# Binder design against an XRE family transcriptional regulator from Achromobacter

Target sequence: MQFNSEIFFAAPREAPMEPMRFLEQSEIARCATYRQAVRLAWEQRQPHGMTMRTLAELCGMYPQHVSSYLHEDPLMPSGAPRLNLPADKISVFEAAVGNYAVSQYLIRLGHLTIMQEVIATQGRA

Starting minibinder sequence: SAEANAPASAEDIREVLELIDRALRKLRRRLREVEASGGSAEAREEIARLKRWIDLLETLRIVMRGLLEQGAPGLVTNRRAAAIKEFPRMILSQ

Here is the predicted structure of the unmutated complex.
Amino acid sequence: MQFNSEIFFAAPREAPMEPMRFLEQSEIARCATYRQAVRLAWEQRQPHGMTMRTLAELCGMYPQHVSSYLHEDPLMPSGAPRLNLPADKISVFEAAVGNYAVSQYLIRLGHLTIMQEVIATQGRA
Amino acid sequence: SAEANAPASAEDIREVLELIDRALRKLRRRLREVEASGGSAEAREEIARLKRWIDLLETLRIVMRGLLEQGAPGLVTNRRAAAIKEFPRMILSQ
């Protein structure tokens, strides 16, 4: 796996930084898909005027890929799947938009999925 | 309770990650064994379950590592950390 070297060079800062936000759990709960969580994170971005081009630059992503990640439709008109935000980009994406919506979604989904798997295992006993 | 809703520590998240890594090693070994044993209906069902569990744990590992890198372990409450630990512990106890 290759890391973006620019991330490592941006480490220490002396000035205060605006804290990242936790979104309300009710908003997270309405996300039915990973794509919807990524879109929610983008919709709630700080500053709200951030463009997709700026996001792409901050995250080391191509603007075309960002457009795909943020598109409402998971499919192209052709029926082919659109690209999703790669998992190894979640942290830099959340830092760029200033909130944890994608992580909140995945932790909630993981917890719920674990509960389902545990119940299913107990029922087989 | 207020304790269960309190934020998890970085140490708690590191423990989650250690348990996940141990469970993933066991699950991957078991998957190889079942895949080698044949194609019964029971084997196919177990393979599907093992793949779901591996995918779940790999996803959680990525998210938890990201939280440590961002200095935000407290996004996870103690309740959720405990639930997430319970699953790999169950796997390791089998």

All structures and changes in binding described here are computed, and none has been measured.

## Around the target's Tyr100 and Gly110

What happens when the binder's alanine 72 is changed to isoleucine? The change is predicted to weaken binding greatly. Ala72 sits in the loop between the binder's second and third helices and rests against the target's Tyr100. With isoleucine, the complex cannot be modelled with confidence, so there are no new contacts to read. A branched side chain may need more room than this spot offers.

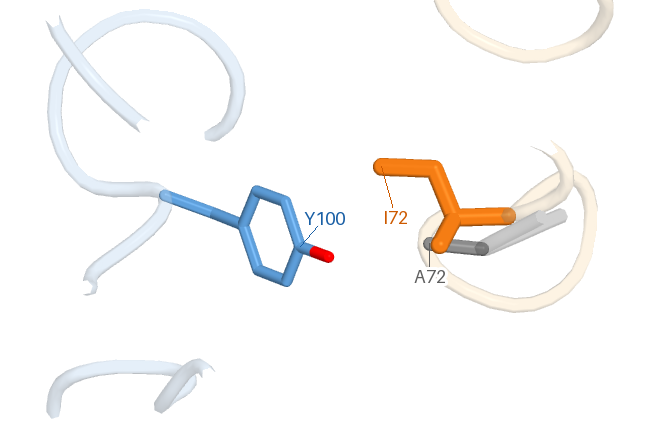
Alanine 72 to isoleucine beside the target's Tyr100, with the old side chain in gray, the new one in orange and target residues in blue. Dashes in these pictures mark polar contacts in a single prediction; the description keeps to bonds found in a majority of the models.

How does changing leucine 56 to aspartate, in the binder's second helix, affect the starting design? It is predicted to be severely damaging. Leu56 lies across the target's Gly110, Thr113 and Ile114, and the variant finds no reliable placement. Glycine leaves a hollow on a helix surface that a nonpolar side chain can fill, whereas aspartate would probably bury a charge there without a partner.

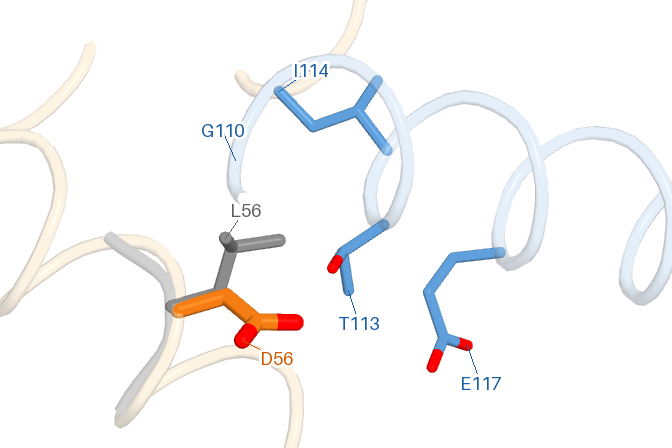
Leucine 56 to aspartate, overlaid on the earlier pose, with the target's Gly110, Thr113, Ile114 and Glu117.

What about leucine 56 to glutamine? Predicted binding again falls far below that of the starting design, and the binder's position is uncertain. Glutamine is neutral and near leucine in size, so charge alone cannot explain both results. This patch of the target appears to favor a hydrocarbon side chain.

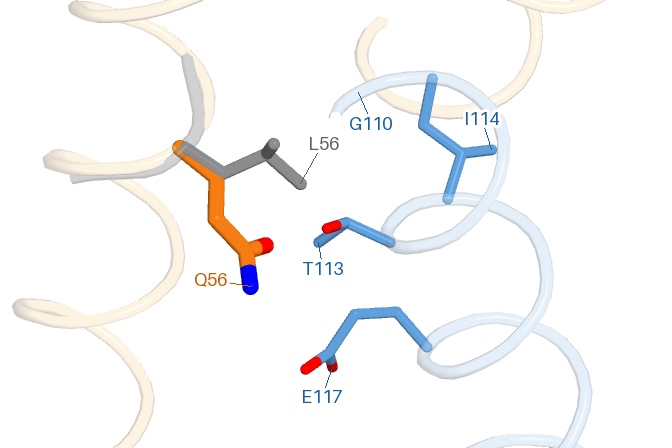
Leucine 56 to glutamine near the target's Gly110, Thr113, Ile114 and Glu117.

What follows from changing leucine 75 to tyrosine in the binder's loop? This step is predicted to weaken binding. Leucine touches the target's Phe22, Tyr100 and Gln104; tyrosine keeps Phe22 and Gln104 but trades Tyr100 for Ile107. Elsewhere, the binder's Met64 reaches the target's Ile107, and the binder's Arg80 loses its hydrogen bond to the target's His111. The larger ring may shift the fit enough to cost more than it adds.

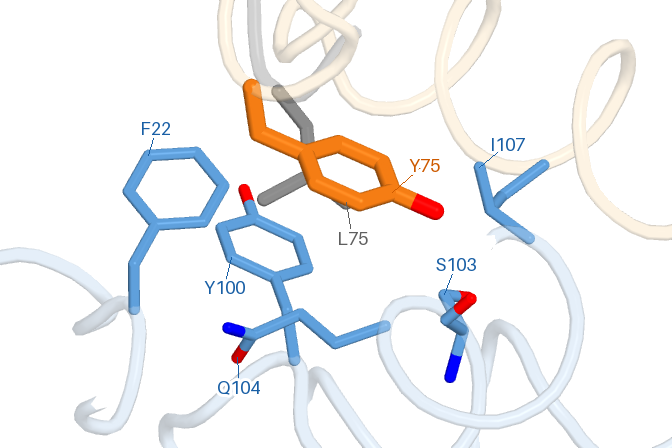
Leucine 75 to tyrosine among the target's Phe22, Tyr100, Ser103, Gln104 and Ile107.

## The loop and the contacts with His111 and Glu117

What does arginine 80 to serine do in the binder's third helix? It is predicted to be highly damaging to the starting design. Arg80 leans on the target's Arg108 and His111 and hydrogen-bonds to the histidine, though its positive charge sits close to that of Arg108. Serine removes that charge, yet yields no dependable model of the complex. It may offer too little surface to hold His111.

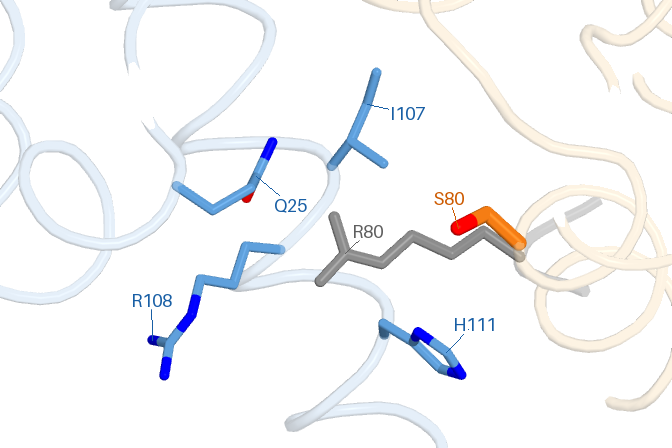
Arginine 80 to serine near the target's Gln25, Ile107, Arg108 and His111.

How does the design respond to arginine 52 to glutamate, in the second helix? The change is predicted to weaken binding sharply. The binder's Arg52 forms a salt bridge with the target's Glu117, and with glutamate the docking becomes uncertain. The likely cause is the loss of that pairing, perhaps compounded by repulsion between the acids.

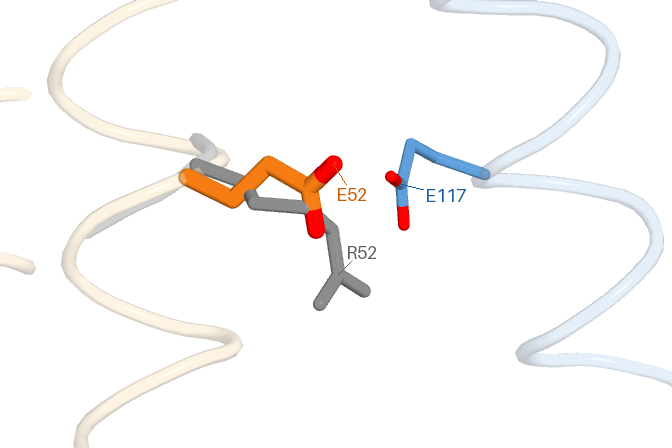
Arginine 52 to glutamate, overlaid on the earlier pose, with the target's Glu117.

Back in the loop, what comes of alanine 72 to phenylalanine? A large loss of binding is predicted. An aromatic ring could in principle stack with the target's Tyr100, where alanine rests, but no trustworthy arrangement emerges. Together with the isoleucine result, this suggests that the binder needs a small residue here.

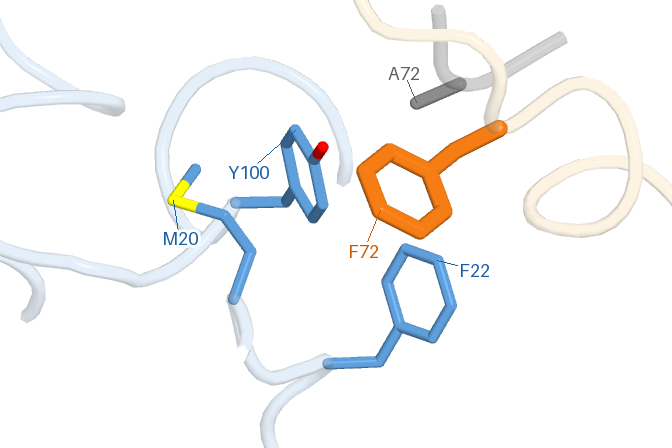
Alanine 72 to phenylalanine near the target's Met20, Phe22 and Tyr100.

What is the effect of arginine 80 to tyrosine? This too is predicted to be very damaging, and the model gives no firm position for the binder. Tyrosine has more surface than serine and can also form hydrogen bonds, but its rigid ring may not fit where arginine bends along the target's Arg108 and His111.

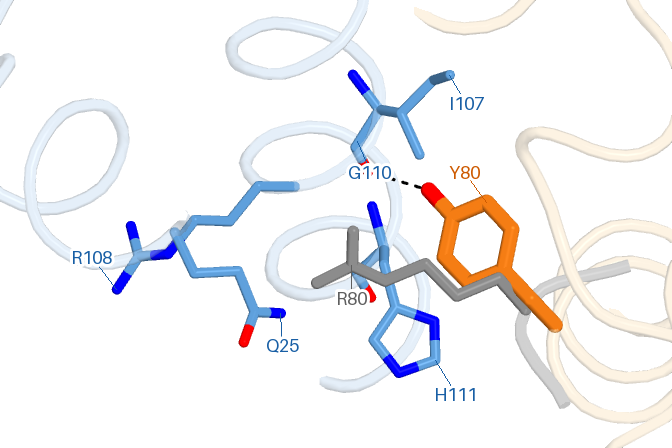
Arginine 80 to tyrosine near the target's Gln25, Ile107, Arg108, Gly110 and His111.

How does leucine 75 to tryptophan compare with the starting design? It is predicted to weaken binding far more than tyrosine does. Leucine's contacts with the target's Phe22, Tyr100 and Gln104 give way to an unresolved fit. The penalty grows with ring size, which points to limited space under this part of the loop.

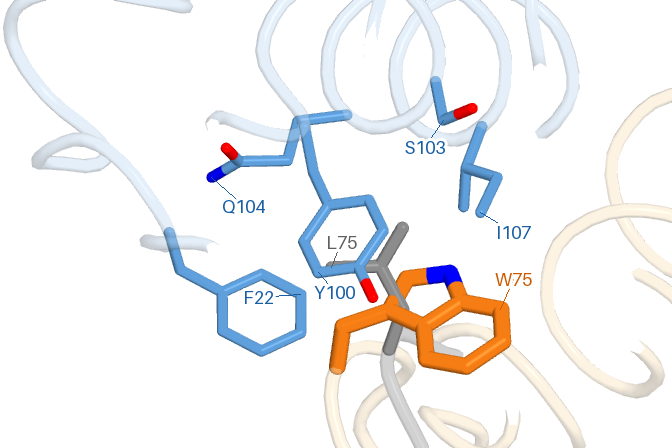
Leucine 75 to tryptophan among the target's Phe22, Tyr100, Ser103, Gln104 and Ile107.

What happens with alanine 83 to arginine in the third helix? The step is predicted to be strongly damaging. The binder's Ala83 sits against the target's His111, and the arginine variant cannot be placed reliably. An alanine contact often means that the backbones approach closely, so a long, charged side chain may have nowhere to go.

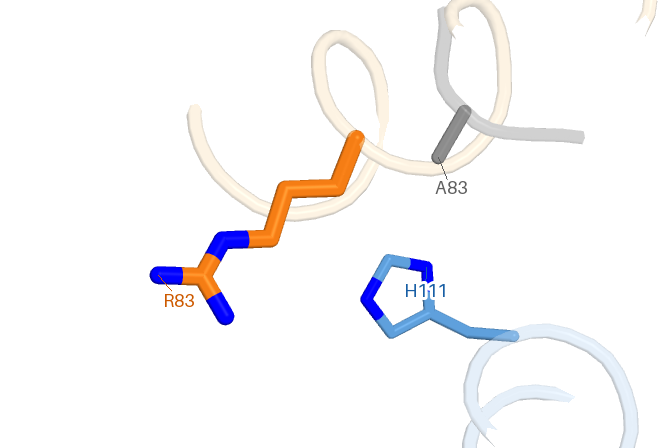
Alanine 83 to arginine beside the target's His111.

And arginine 52 to tyrosine? Binding is predicted to be much weaker, with no settled binding mode. Tyrosine brings no negative charge, but it cannot make arginine's salt bridge to the target's Glu117. Loss of that bridge is what both replacements share, so the positive charge probably matters in its own right.

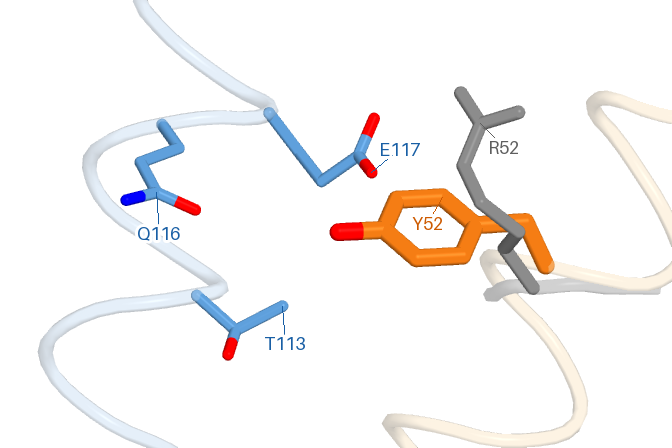
Arginine 52 to tyrosine, overlaid on the earlier pose, with the target's Thr113, Gln116 and Glu117.

## The nonpolar face of the target's long helix

What does isoleucine 84 to tryptophan do in the binder's third helix? It is predicted to weaken binding severely. Ile84 meets the target's Ile114 in a simple hydrocarbon contact, while the tryptophan variant has no convincing fit. Both residues are hydrophobic, so bulk and shape are the likelier problem.

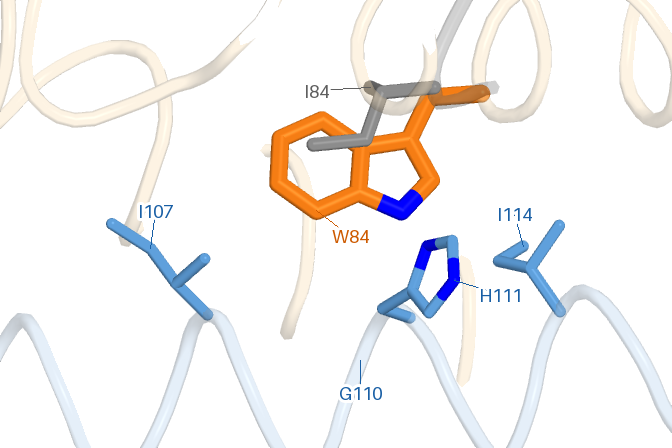
Isoleucine 84 to tryptophan near the target's Ile107, Gly110, His111 and Ile114.

How does valine 63 to tyrosine fare in the second helix? The prediction is for heavy damage to binding. The binder's Val63 nestles among the target's Ser103, Leu106 and Ile107, and tyrosine leaves the complex poorly defined. A ring in this compact site may push the helices apart.

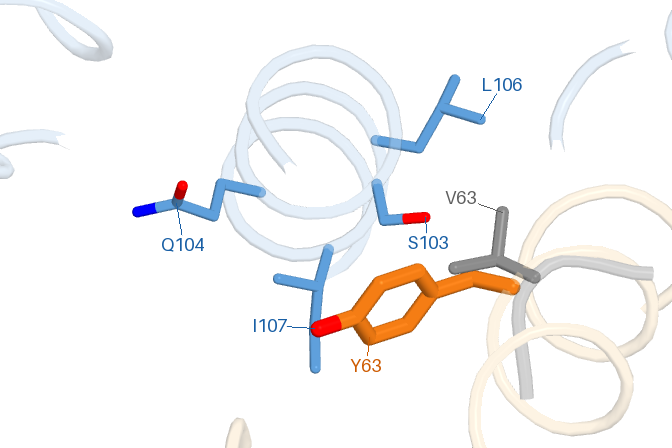
Valine 63 to tyrosine among the target's Ser103, Gln104, Leu106 and Ile107.

What results from phenylalanine 87 to arginine in the third helix? The change is predicted to weaken binding markedly, so the starting design is still the running best. The binder's Phe87 covers the target's Ile114 and Glu117. Arginine might pair with the glutamate, but no reliable model supports this, and the ring's nonpolar cover over Ile114 is probably worth more.

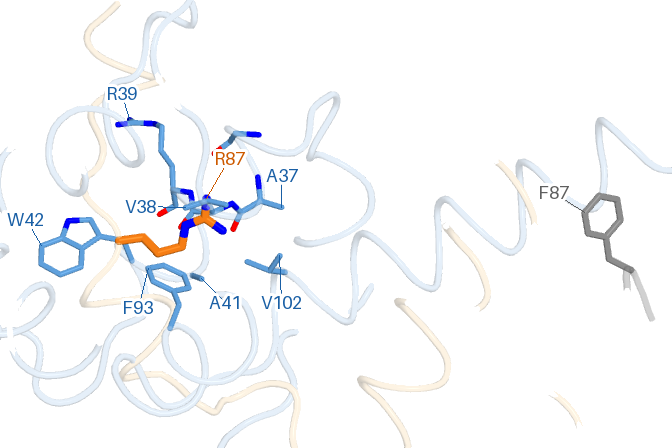
Phenylalanine 87 to arginine, overlaid on the earlier pose, with target residues including Arg35, Val38, Trp42 and Phe93.

## Polar edges and the contacts between them

What is the effect of glutamine 70 to arginine, at the end of the second helix? It is predicted to strengthen binding greatly, and the variant becomes the running best. Gln70 touches the target's Ser91 and hydrogen-bonds to its backbone. Arginine gives up that bond but keeps the contact, lies against the target's Tyr100 and forms a salt bridge with its Glu94. The binder's Leu60 and Met64 also come against the target's Ile107. Arginine's reach and charge seem well matched to an aromatic ring with an acid nearby.

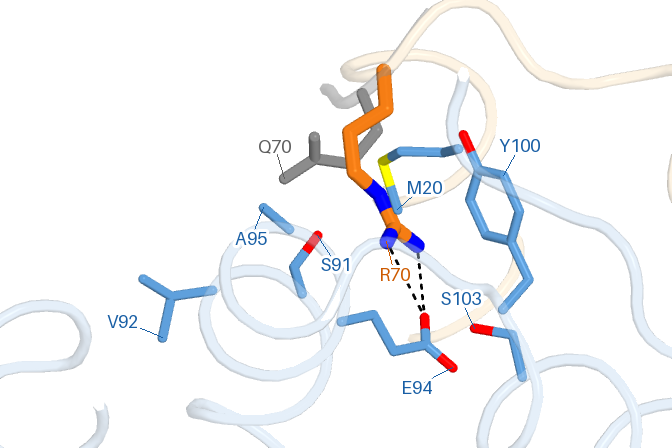
Glutamine 70 to arginine near target residues including Ser91, Glu94 and Tyr100.

With Arg70 in place, what does the binder's glutamine 94 to glutamate do? It is predicted to be tolerated, leaving binding about the same, and is not carried forward. This residue at the binder's C-terminus only grazes the target's Thr121, and glutamate makes no lasting contact. The binder's Leu60 and Met64 also leave the target's Ile107, which suggests that those contacts contribute little.

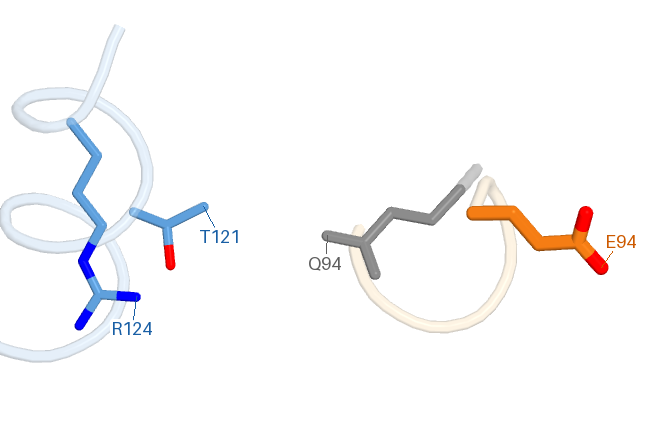
The binder's glutamine 94 to glutamate near the target's Thr121 and Arg124.

How does arginine 80 to threonine affect the running best? This step is predicted to be advantageous, and the design with Arg70 and Thr80 takes over. Threonine keeps both the hydrogen bond and the close contact with the target's His111, without placing a positive charge beside its Arg108. The binder's Leu60 moves from the target's Ile107 to Gly110, and the binder's Met64 loses Ile107.

Removing the charge cannot be the whole explanation, since serine and tyrosine remove it too. Threonine may succeed by offering a hydroxyl and a methyl group in a compact shape. However, the other two are tried only without Arg70, so the background could also matter.

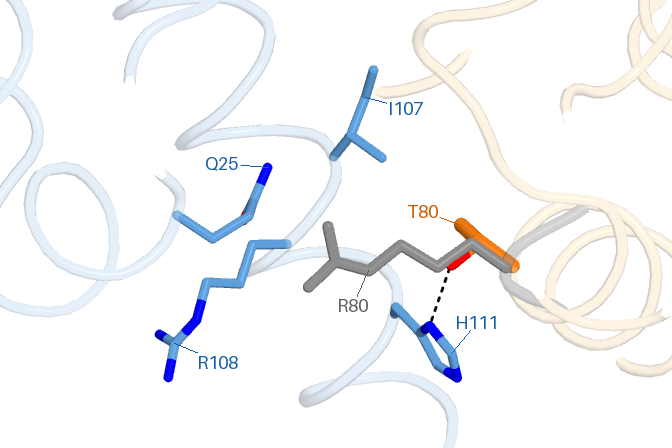
Arginine 80 to threonine near the target's Gln25, Ile107, Arg108 and His111.

What does leucine 56 to glutamine do alongside Arg70 and Thr80? It is predicted to weaken binding drastically, and the running best keeps its leucine. Here Leu56 lies on the target's Gly110 and Thr113, and glutamine again leaves the binder without a dependable position. Gains elsewhere apparently do not offset a polar group at this site.

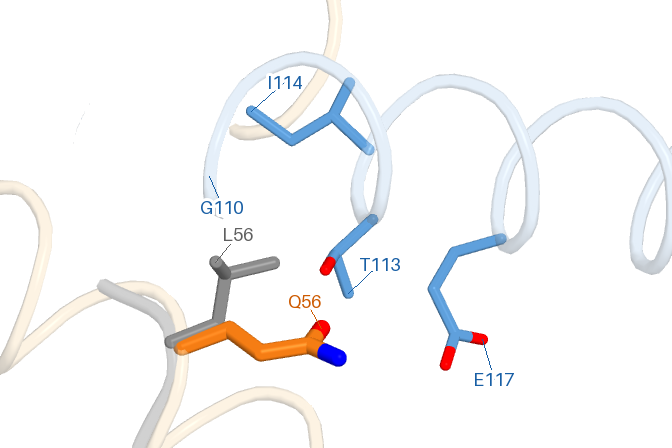
Leucine 56 to glutamine, overlaid on the running best's pose, with the target's Gly110, Thr113, Ile114 and Glu117.

## What this target wants from a binder

The best design overall carries glutamine 70 to arginine and arginine 80 to threonine. It is predicted to bind far more strongly than the starting design, and its interface is modelled with confidence.

Its sequence is: SAEANAPASAEDIREVLELIDRALRKLRRRLREVEASGGSAEAREEIARLKRWIDLLETLRIVMRGLLERGAPGLVTNRTAAAIKEFPRMILSQ

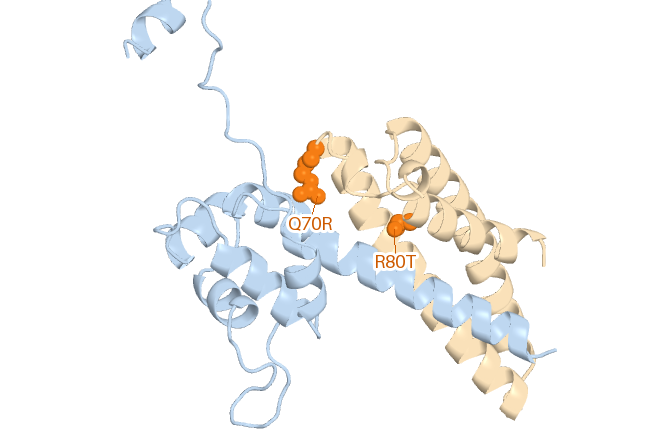
The whole final complex, with the target in pale blue, the binder in pale orange and the side chains that differ from the start as orange spheres.

The predictions favor a closely fitted nonpolar face along the target's helix from Ser103 to Glu117. The binder's Leu56, Val63, Ile84 and Phe87 supply it, with Leu75 reaching the target's Phe22 and Tyr100. Small residues are favored at binder positions 72 and 83, against the target's Tyr100 and His111.

Around that face, the predictions favor arginine at binder positions 52 and 70, paired with the target's Glu117 and Glu94. At binder position 80, with Arg70 present, they favor threonine, which holds the target's His111 without crowding like charges. The binder's C-terminal residue seems to matter little.

They argue against polar or charged replacements at binder positions 56 and 87, added bulk at 63, 72, 75, 83 and 84, and loss of the positive charge at 52. Most of these variants yield no reliable structure, so the reasons for avoiding them remain inferences.